# Substitutions in a minibinder against an aconitase X swivel domain protein

The target was an aconitase X swivel domain-containing protein from Actinomycetes.

Target sequence: MAAERLRAVGQVAGTAEAEVVRLAEPVSFWGGVGRDGTISDVRHPDRGVGLAGRVLVTTSGRGSSSSSSVLAELIHAGVGPRAIVTSTPDAILVLGALVPALLYGEDVPVVVLAPEDLDRLVTGSRARVVATEREAWVDILT

Starting binder: QKKIFFDFDDDDDDDEAKEEFKKQAMDLAKKMAKKHGDYPEDFPEDDPEYKDLKEKIEKFISN

Predicted starting complex, target first:
């Protein structure tokens, strides 16, 4: 079947295809995500959900540059999200994905979708995230 | 569609926010490189790879 394509704004370049995890609310990587890429914050509605190798779908990031550090280390360790899709531009997530890309060539695309399009990405579906210097999109595959 | 890396204040060209992002990106890169043994000591500012990384980060925030 033909994939449905959602226009996006690219923030960090890359291409990835993986299973979607749509968070009920933002998570702080500092204090809220463990070293295995699993949400550990006891107050988070998605506690116990693994982010490793998945398309992380969330409205925004949360926290400070310490959260960027945790995200970058998870990506480098191979247990971070494979792509990040938000509805609000977020410097914390961009910083966390940018540094491993520049330092190690570990490209995790970060893109922004309109809120109504973000809501179409549901946990358990598959998506392909593409971001280049000129364009970006998200394909809903299944 | 325009190239957008991040949004500090929409149409604002805030040099302070860009300089802070640059500083945080360089600090994180130095910490990661040191932690993982990619640069055995401090990541010296005269190292060609340091200069290349700094240039890439500056290019990222300037576009």
């Amino acid at each position: 079947m033909a994939a449905e394509r959602l226009r996006a704004v690219g923030q960090v370049a890359g291409t990835a295809e993986a299973e979607v995890v749509r968070l009920a609310e933002p998570v702080s990587f500092w204090g809220g995500v463990g070293r295995d890429g699993t949400i550990s914050d006891v107050r988070h509605p998605d506690r116990g959900v693994g982010l490793a190798g998945r398309v992380l779908v969330t409205t925004s990031g949360r926290g400070s540059s310490s959260s960027s550090s945790v995200l970058a280390e998870l990506i480098h360790a191979g247990v971070g999200p494979r792509a990040i899709v938000t509805s609000t531009p977020d410097a914390i997530l961009v910083l966390g994905a940018l540094v491993p890309a520049l330092l190690y060539g570990e490209d995790v695309p970060v893109v922004v979708l309109a809120p109504e399009d973000l809501d179409r990405l549901v946990t358990g579906s598959r998506a392909r995230v593409v971001a280049t210097e000129r364009e970006a999109w998200v394909d809903i595959l299944t | 569609q325009k190239k957008i890396f991040f949004d500090f204040d929409d149409d604002d060209d805030d040099d302070e926010a860009k300089e802070e992002f640059k500083k945080q990106a360089m600090d994180l890169a130095k910490k990661m490189a040191k932690k993982h043994g990619d640069y055995p000591e401090d990541f010296p500012e005269d190292d060609p790879e340091y200069k290349d990384l700094k240039e890439k980060i500056e290019k990222f925030i300037s576009n």

All structures and binding effects here came from computation, not experiment.

## 1. D7N, F21M, A33E

In the starting binder, the first reference, Phe21 lay against target Val94, Leu95 and Leu98, Ala33 grazed target Leu103 and Tyr104, and Asp7 had no steady partner. Against the reference, the mutant lost on predicted affinity.

The binder shifted, and Glu33 took over Asp38's hydrogen bond to target Tyr104. Met21 reached target Ala91 but left Val94 and Leu98, possibly a poor exchange of hydrophobic surface.

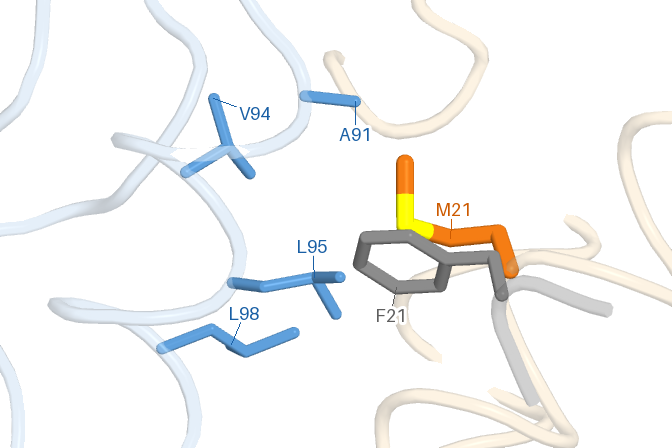
F21M beside target Ala91, Val94, Leu95 and Leu98, with the old side chain gray, the new orange and target residues blue. Dashes in these pictures mark polar contacts in a single prediction; the text goes by what most predictions agree on, which may be fewer bonds.

## 2. F60W

Phe60, in the binder's second helix, rested on target Val94 and Leu98. With F60W, the binder ended up with better predicted binding and became the reference.

Trp60 kept both contacts and hydrogen-bonded to the backbone of target Gln11, while binder Phe5 settled onto target Pro89, Ala91 and Val94. Tryptophan probably suited this spot by pairing a broad hydrophobic ring with an NH donor.

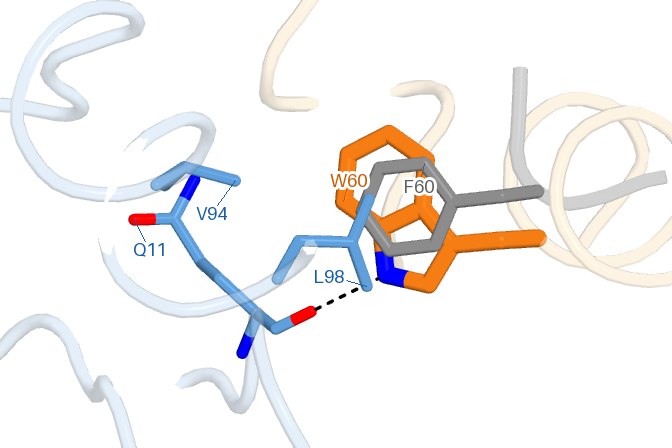
F60W beside target Gln11, Val94 and Leu98.

## 3. Q1H, L28I, D38F, L53W

Leu28, in the first helix, touched target Ser69, Ala72 and Val99. Asp38 hydrogen-bonded to target Tyr104, binder Leu53 met target Leu102, and Gln1 made only glancing contacts. Predicted binding went down sharply.

The binder shifted, Phe38 and Trp53 scarcely reached the target, and Ile28 traded target Ser69 and Ala72 for Ser68. Isoleucine's branching near the backbone, or the lost hydrogen bond, may have hurt.

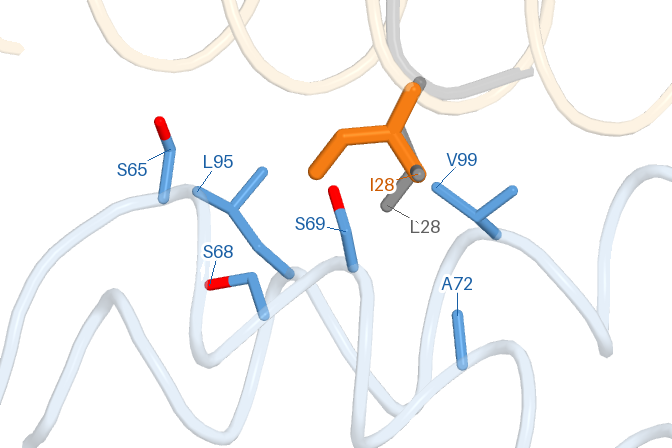
L28I beside target Ser68, Ser69, Ala72 and Val99.

## 4. D15E, F21M, K30M, W60F

Binder Phe21 and Trp60 shared target Val94 and Leu98, while Asp15 and Lys30 had no steady partners. The substitutions left the modelled hold looser than the reference's.

In a shifted pose, Met21 missed target Leu98, and Phe60 lost target Val94 and the Gln11 hydrogen bond. Undoing F60W likely contributed.

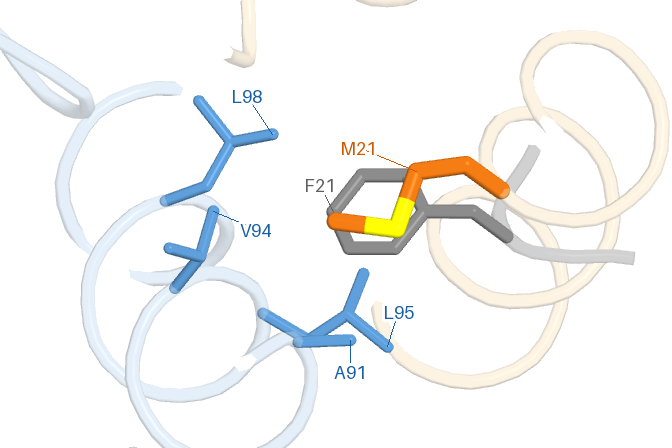
F21M beside target Val94, Leu95 and Leu98.

## 5. F5Q, L28P, L53Y, W60Y

Binder Phe5 and Trp60 both touched target Val94, with Leu28 on target Val99 and Leu53 on target Leu102. In this mutant, interaction was predicted to be strongly disfavored.

Gln5 disengaged, though Tyr53 gained contacts and Tyr60 kept the bond to target Gln11. Proline, lacking a backbone NH, plausibly destabilized the first helix.

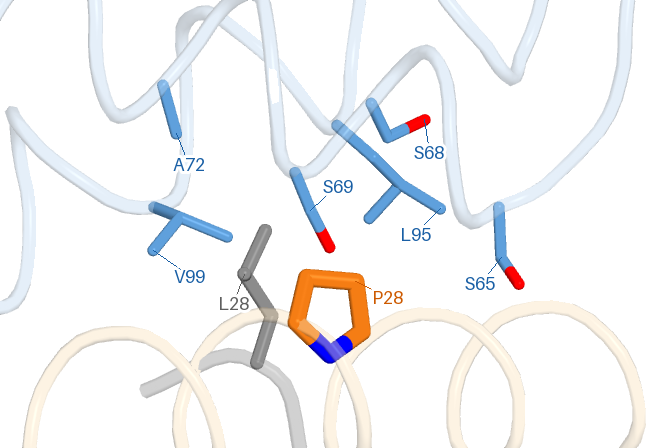
L28P beside target Ser69, Ala72 and Val99.

## 6. K3R, F6Y, A33G

Lys3 and Phe6, in the binder's N-terminal loop, lacked steady contacts, and Ala33 brushed target Leu103 and Tyr104. Binding was expected to be stronger, and this mutant became the reference.

The new side chains made little contact. Elsewhere, Ile4's backbone replaced Trp60 in hydrogen-bonding to target Gln11, binder Phe21 added target Ala91, and Leu28 added target Ser68, while packing against target Leu102 faded. These mixed changes did not clearly explain the gain.

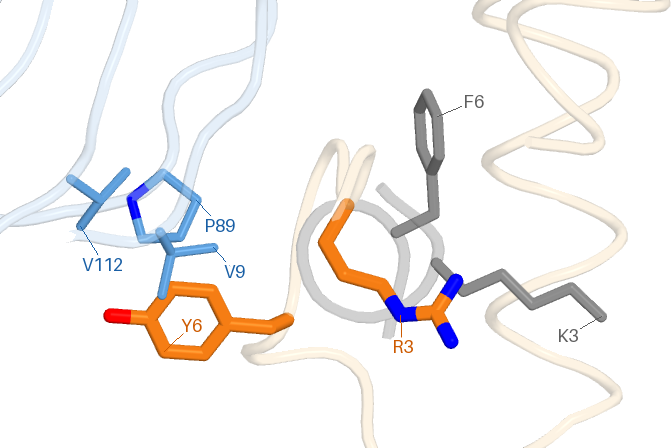
K3R and F6Y with target Val9, Pro89 and Val112.

## 7. F5G, G33A, K56R

Binder Phe5, Gly33 and Lys56 only skimmed the target, near its Pro89, Leu103 and Leu102, respectively. The mutant lost to the reference on computed affinity.

Gly5 and Arg56 hydrogen-bonded to the target backbone at Gly10 and Leu102, but binder Ile4 lost its hydrogen bond and Leu28 left target Ser68 and Leu95. Those losses may have outweighed the new bonds.

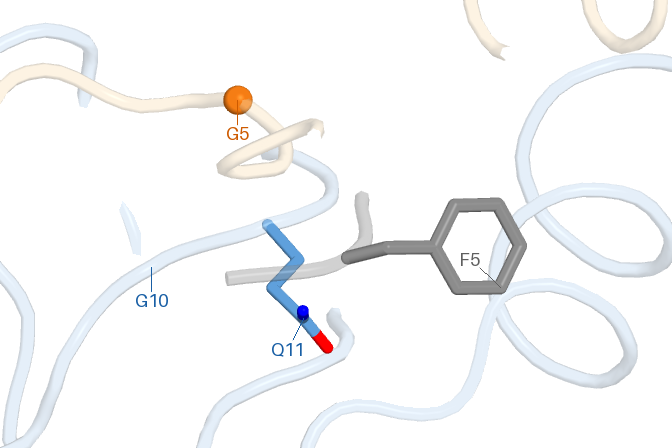
F5G beside target Gly10 and Gln11, with the old binder overlaid on the new pose.

## 8. Q1L, F5Y, Y6L, M32G

Met32, in the first helix, spanned target Ala72, Glu73, His76, Leu103 and Tyr104. Of the three binder loop residues, only Gln1 had a firm partner, target Arg134. Predicted binding ended up far worse.

No reliable pose emerged. Glycine at 32 probably removed central packing and loosened the helix.

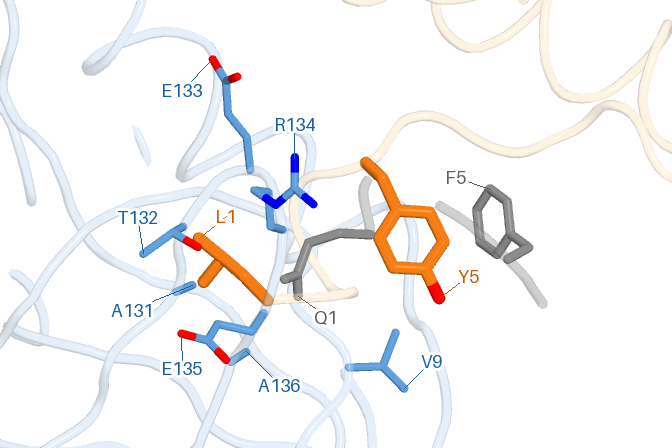
Q1L and F5Y overlaid on the earlier pose, near target Val9, Glu133 and Arg134.

## 9. Q1M, R3P, L28F, W60Q

Leu28 nestled among target Ser68, Ser69, Leu95 and Val99, and Trp60 covered target Val94 and Leu98. Binder Gln1 met target Arg134, while Arg3 grazed target Gly10 and Gln11. Computed binding fell steeply.

The binder could not be placed with confidence. Phe28 may have crowded its site, while Gln60 gave up an aromatic surface.

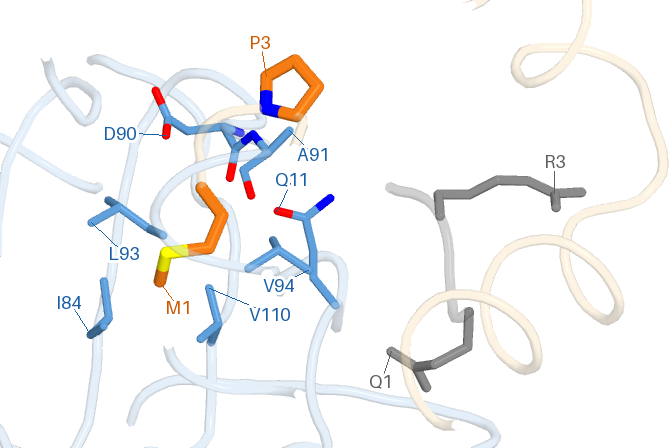
Q1M and R3P overlaid on the earlier pose, near target Gln11, Ala91 and Val94.

## 10. Y6R

Binder Tyr6 had no lasting contact. Y6R left the predicted hold about as it was, and the reference stayed.

Arg6 also found no partner, suggesting a tolerant position. Binder Lys2 gained target Glu133, while Ile4 lost its hydrogen bond.

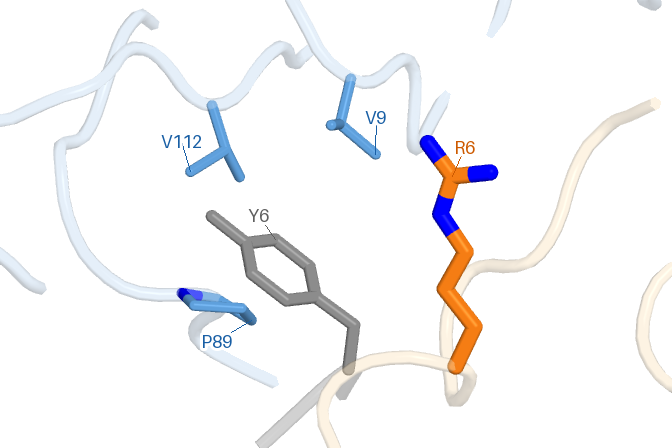
Y6R with target Val9, Pro89 and Val112.

## 11. Q1S, F5Y, F21M, D38L

Asp38, in a binder loop, hydrogen-bonded to target Tyr104, and Phe21 covered target Ala91, Val94, Leu95 and Leu98. Binder Gln1 met target Arg134, and Phe5 made only light contact. Interaction was predicted to be favored, making this mutant the reference.

Leu38 lay against target Leu103 and Tyr104, a largely hydrophobic patch that may suit leucine better than a carboxylate. Met21 gave up target Leu98, and binder Ser1 and Tyr5 lacked partners. Binder Gln24, Met32 and Ile57 gained target Leu95, Val99 and Leu102, respectively. No single substitution could be credited.

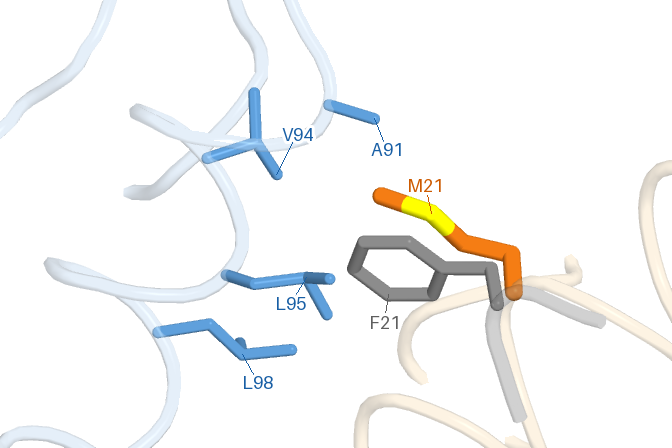
F21M beside target Ala91, Val94, Leu95 and Leu98.

## 12. L28M, G33Y, I57L

Leu28 sat against target Ser68, Ser69, Leu95 and Val99. Binder Gly33 skimmed target Leu103 and Tyr104, and Ile57 touched target Leu102. Binding was expected to be far weaker than the reference's.

There was no dependable pose to inspect, but a tyrosine may not have fitted where glycine had been.

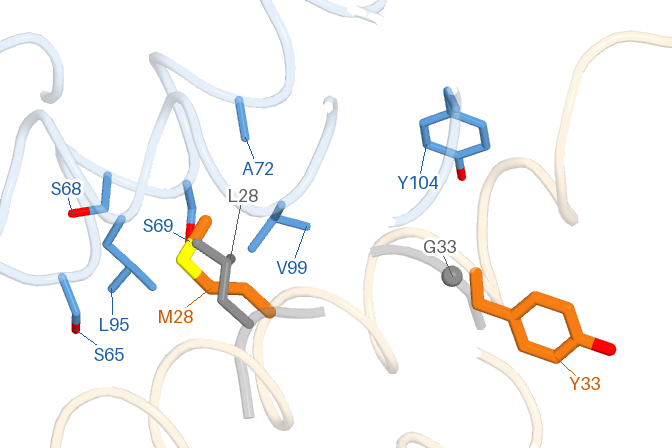
L28M and G33Y with target Ser69, Val99 and Tyr104.

## 13. M21F, L28M, Y39L, E41P

Binder Met21 and Leu28 shared target Leu95. In the binder's connecting loop, Tyr39 leaned on target Leu103 and Glu41 had no partner. The mutant lost heavily on predicted affinity.

Met28 kept leucine's contacts and Phe21 traded target Ala91 for Leu98, but Leu39 disengaged, and binder Ala29 and Met32 left target Val99. The loop substitutions perhaps unsettled the neighboring helix.

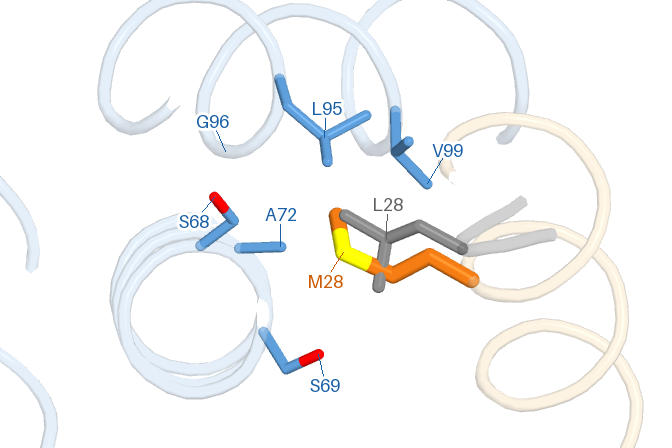
L28M beside target Ser68, Ser69, Leu95 and Val99.

## 14. I4V, Y39F, E41L

Of these binder loop residues, only Tyr39 had a steady partner, target Leu103. Modelled binding ended up much worse.

Phe39 kept that contact, Ala29 gained target Leu103, and Met32 lost target Val99. Such small changes did not explain so large a drop, though Tyr39's hydroxyl or Glu41 may have supported the binder's own structure.

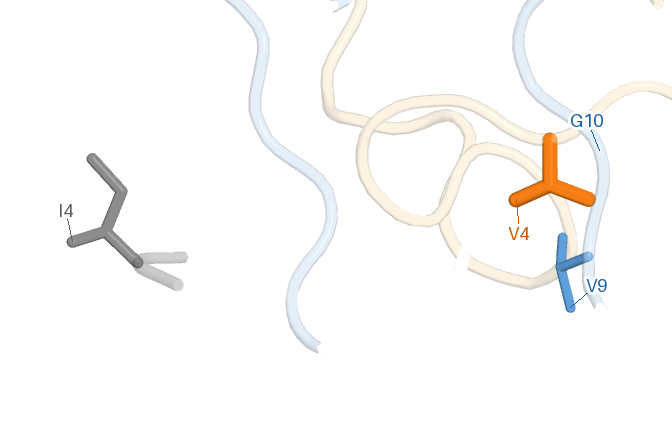
I4V beside target Val9 and Gly10, with the old binder overlaid on the new pose.

## 15. Q24M, L28Y, A29G, N63L

Along the first helix, Gln24, Leu28 and Ala29 together covered target Leu95 and Val99, while the terminal Asn63 touched target Glu133. Predicted binding dropped sharply.

The pose was uncertain. Tyr28 was possibly too bulky, and Gly29 may have weakened the helix.

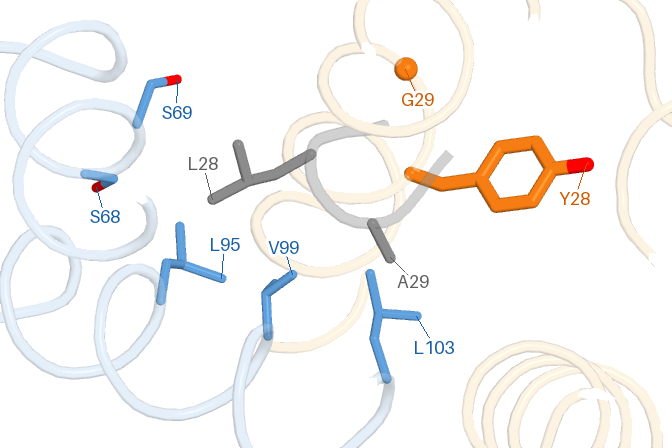
L28Y and A29G overlaid on the earlier pose, near target Ser69, Leu95 and Val99.

## 16. M21H, A29Y, M32Y, H36S

Binder Met21, Ala29 and Met32 lined the target's hydrophobic stretch from Ala91 to Leu103, and His36 hydrogen-bonded to target Glu73. The substitutions left the computed hold far looser.

No trustworthy pose resulted. Two tyrosines may have overfilled the interface, while His21 added polarity and Ser36 shortened a hydrogen-bonding side chain.

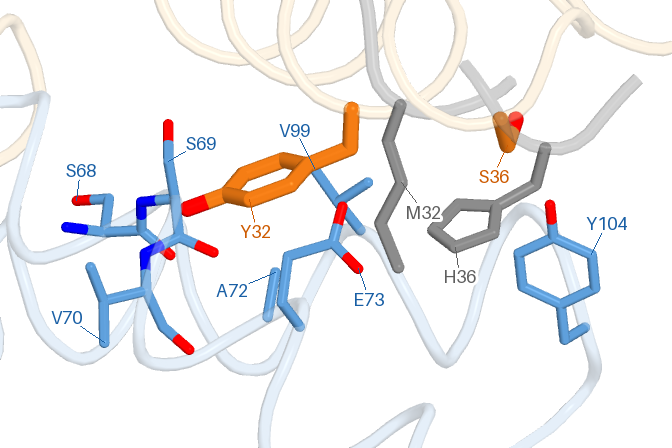
M32Y and H36S overlaid on the earlier pose, near target Ala72, Glu73 and Val99.

## 17. D10G, K30I, D52G, W60F

In this reference, Trp60 again bonded to target Gln11 while covering its Val94 and Leu98. The other three residues lacked steady contacts. Interaction was predicted to be disfavored.

Phe60 kept the packing but could not donate the hydrogen bond, a likely cost given mutant 2. Gly52 may also have softened the second helix.

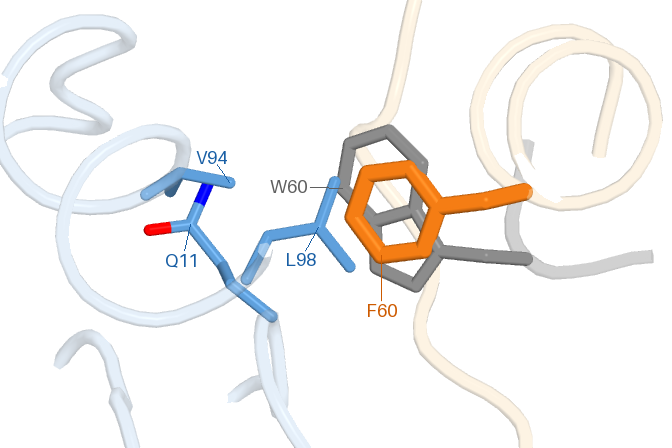
W60F beside target Gln11, Val94 and Leu98.

## 18. K35Y, Y39W, N63D

Binder Lys35 formed a salt bridge with target Glu73, while Tyr39 and Asn63 touched target Leu103 and Glu133, respectively. Binding was expected to be weaker than the reference's.

Trp39 kept its partner, but Tyr35 lost the salt bridge and Asp63 put negative charge beside target Glu133. Both charge changes probably hurt.

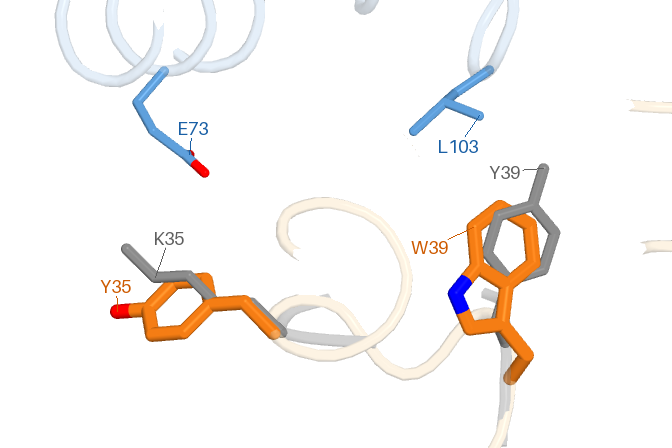
K35Y and Y39W beside target Glu73 and Leu103.

## What the predictions favored

The best design was mutant 11, predicted to bind far better than the start. It carried Q1S, K3R, F5Y, F6Y, F21M, A33G, D38L and F60W.

Final binder: SKRIYYDFDDDDDDDEAKEEMKKQAMDLAKKMGKKHGLYPEDFPEDDPEYKDLKEKIEKWISN

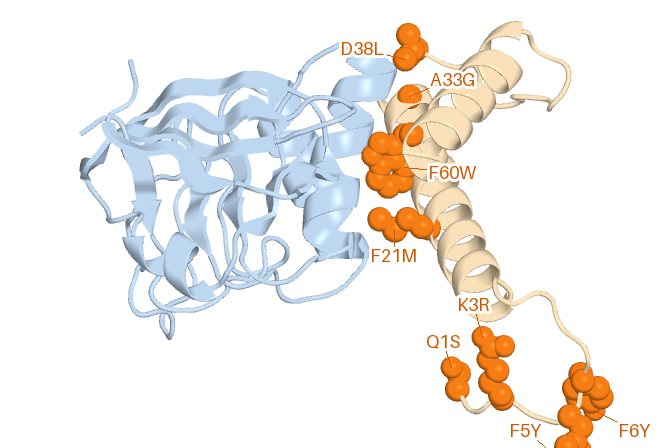
The final complex, with the target pale blue, the binder pale orange and side chains differing from the start as orange spheres.

The predictions favored medium-sized hydrophobic side chains along the target helix from Ala91 to Tyr104. The binder's first helix supplied Met21, Leu28 and Met32, with small residues at 29 and 33, and Leu38, Tyr39 and Ile57 extended that surface. Position 21 remained ambiguous, since methionine appeared in both better and worse mutants.

Tryptophan at binder position 60, combining packing with a bond to target Gln11, was the only improvement isolated by a single substitution. Polar contacts also appeared useful where binder Lys35 and His36 met target Glu73.

The predictions disfavored mutants that replaced binder Leu28 or Met32, put bulky rings at 29 or 33, altered Tyr39 and Glu41, or placed an acid beside target Glu133, although each of these changes came with other substitutions.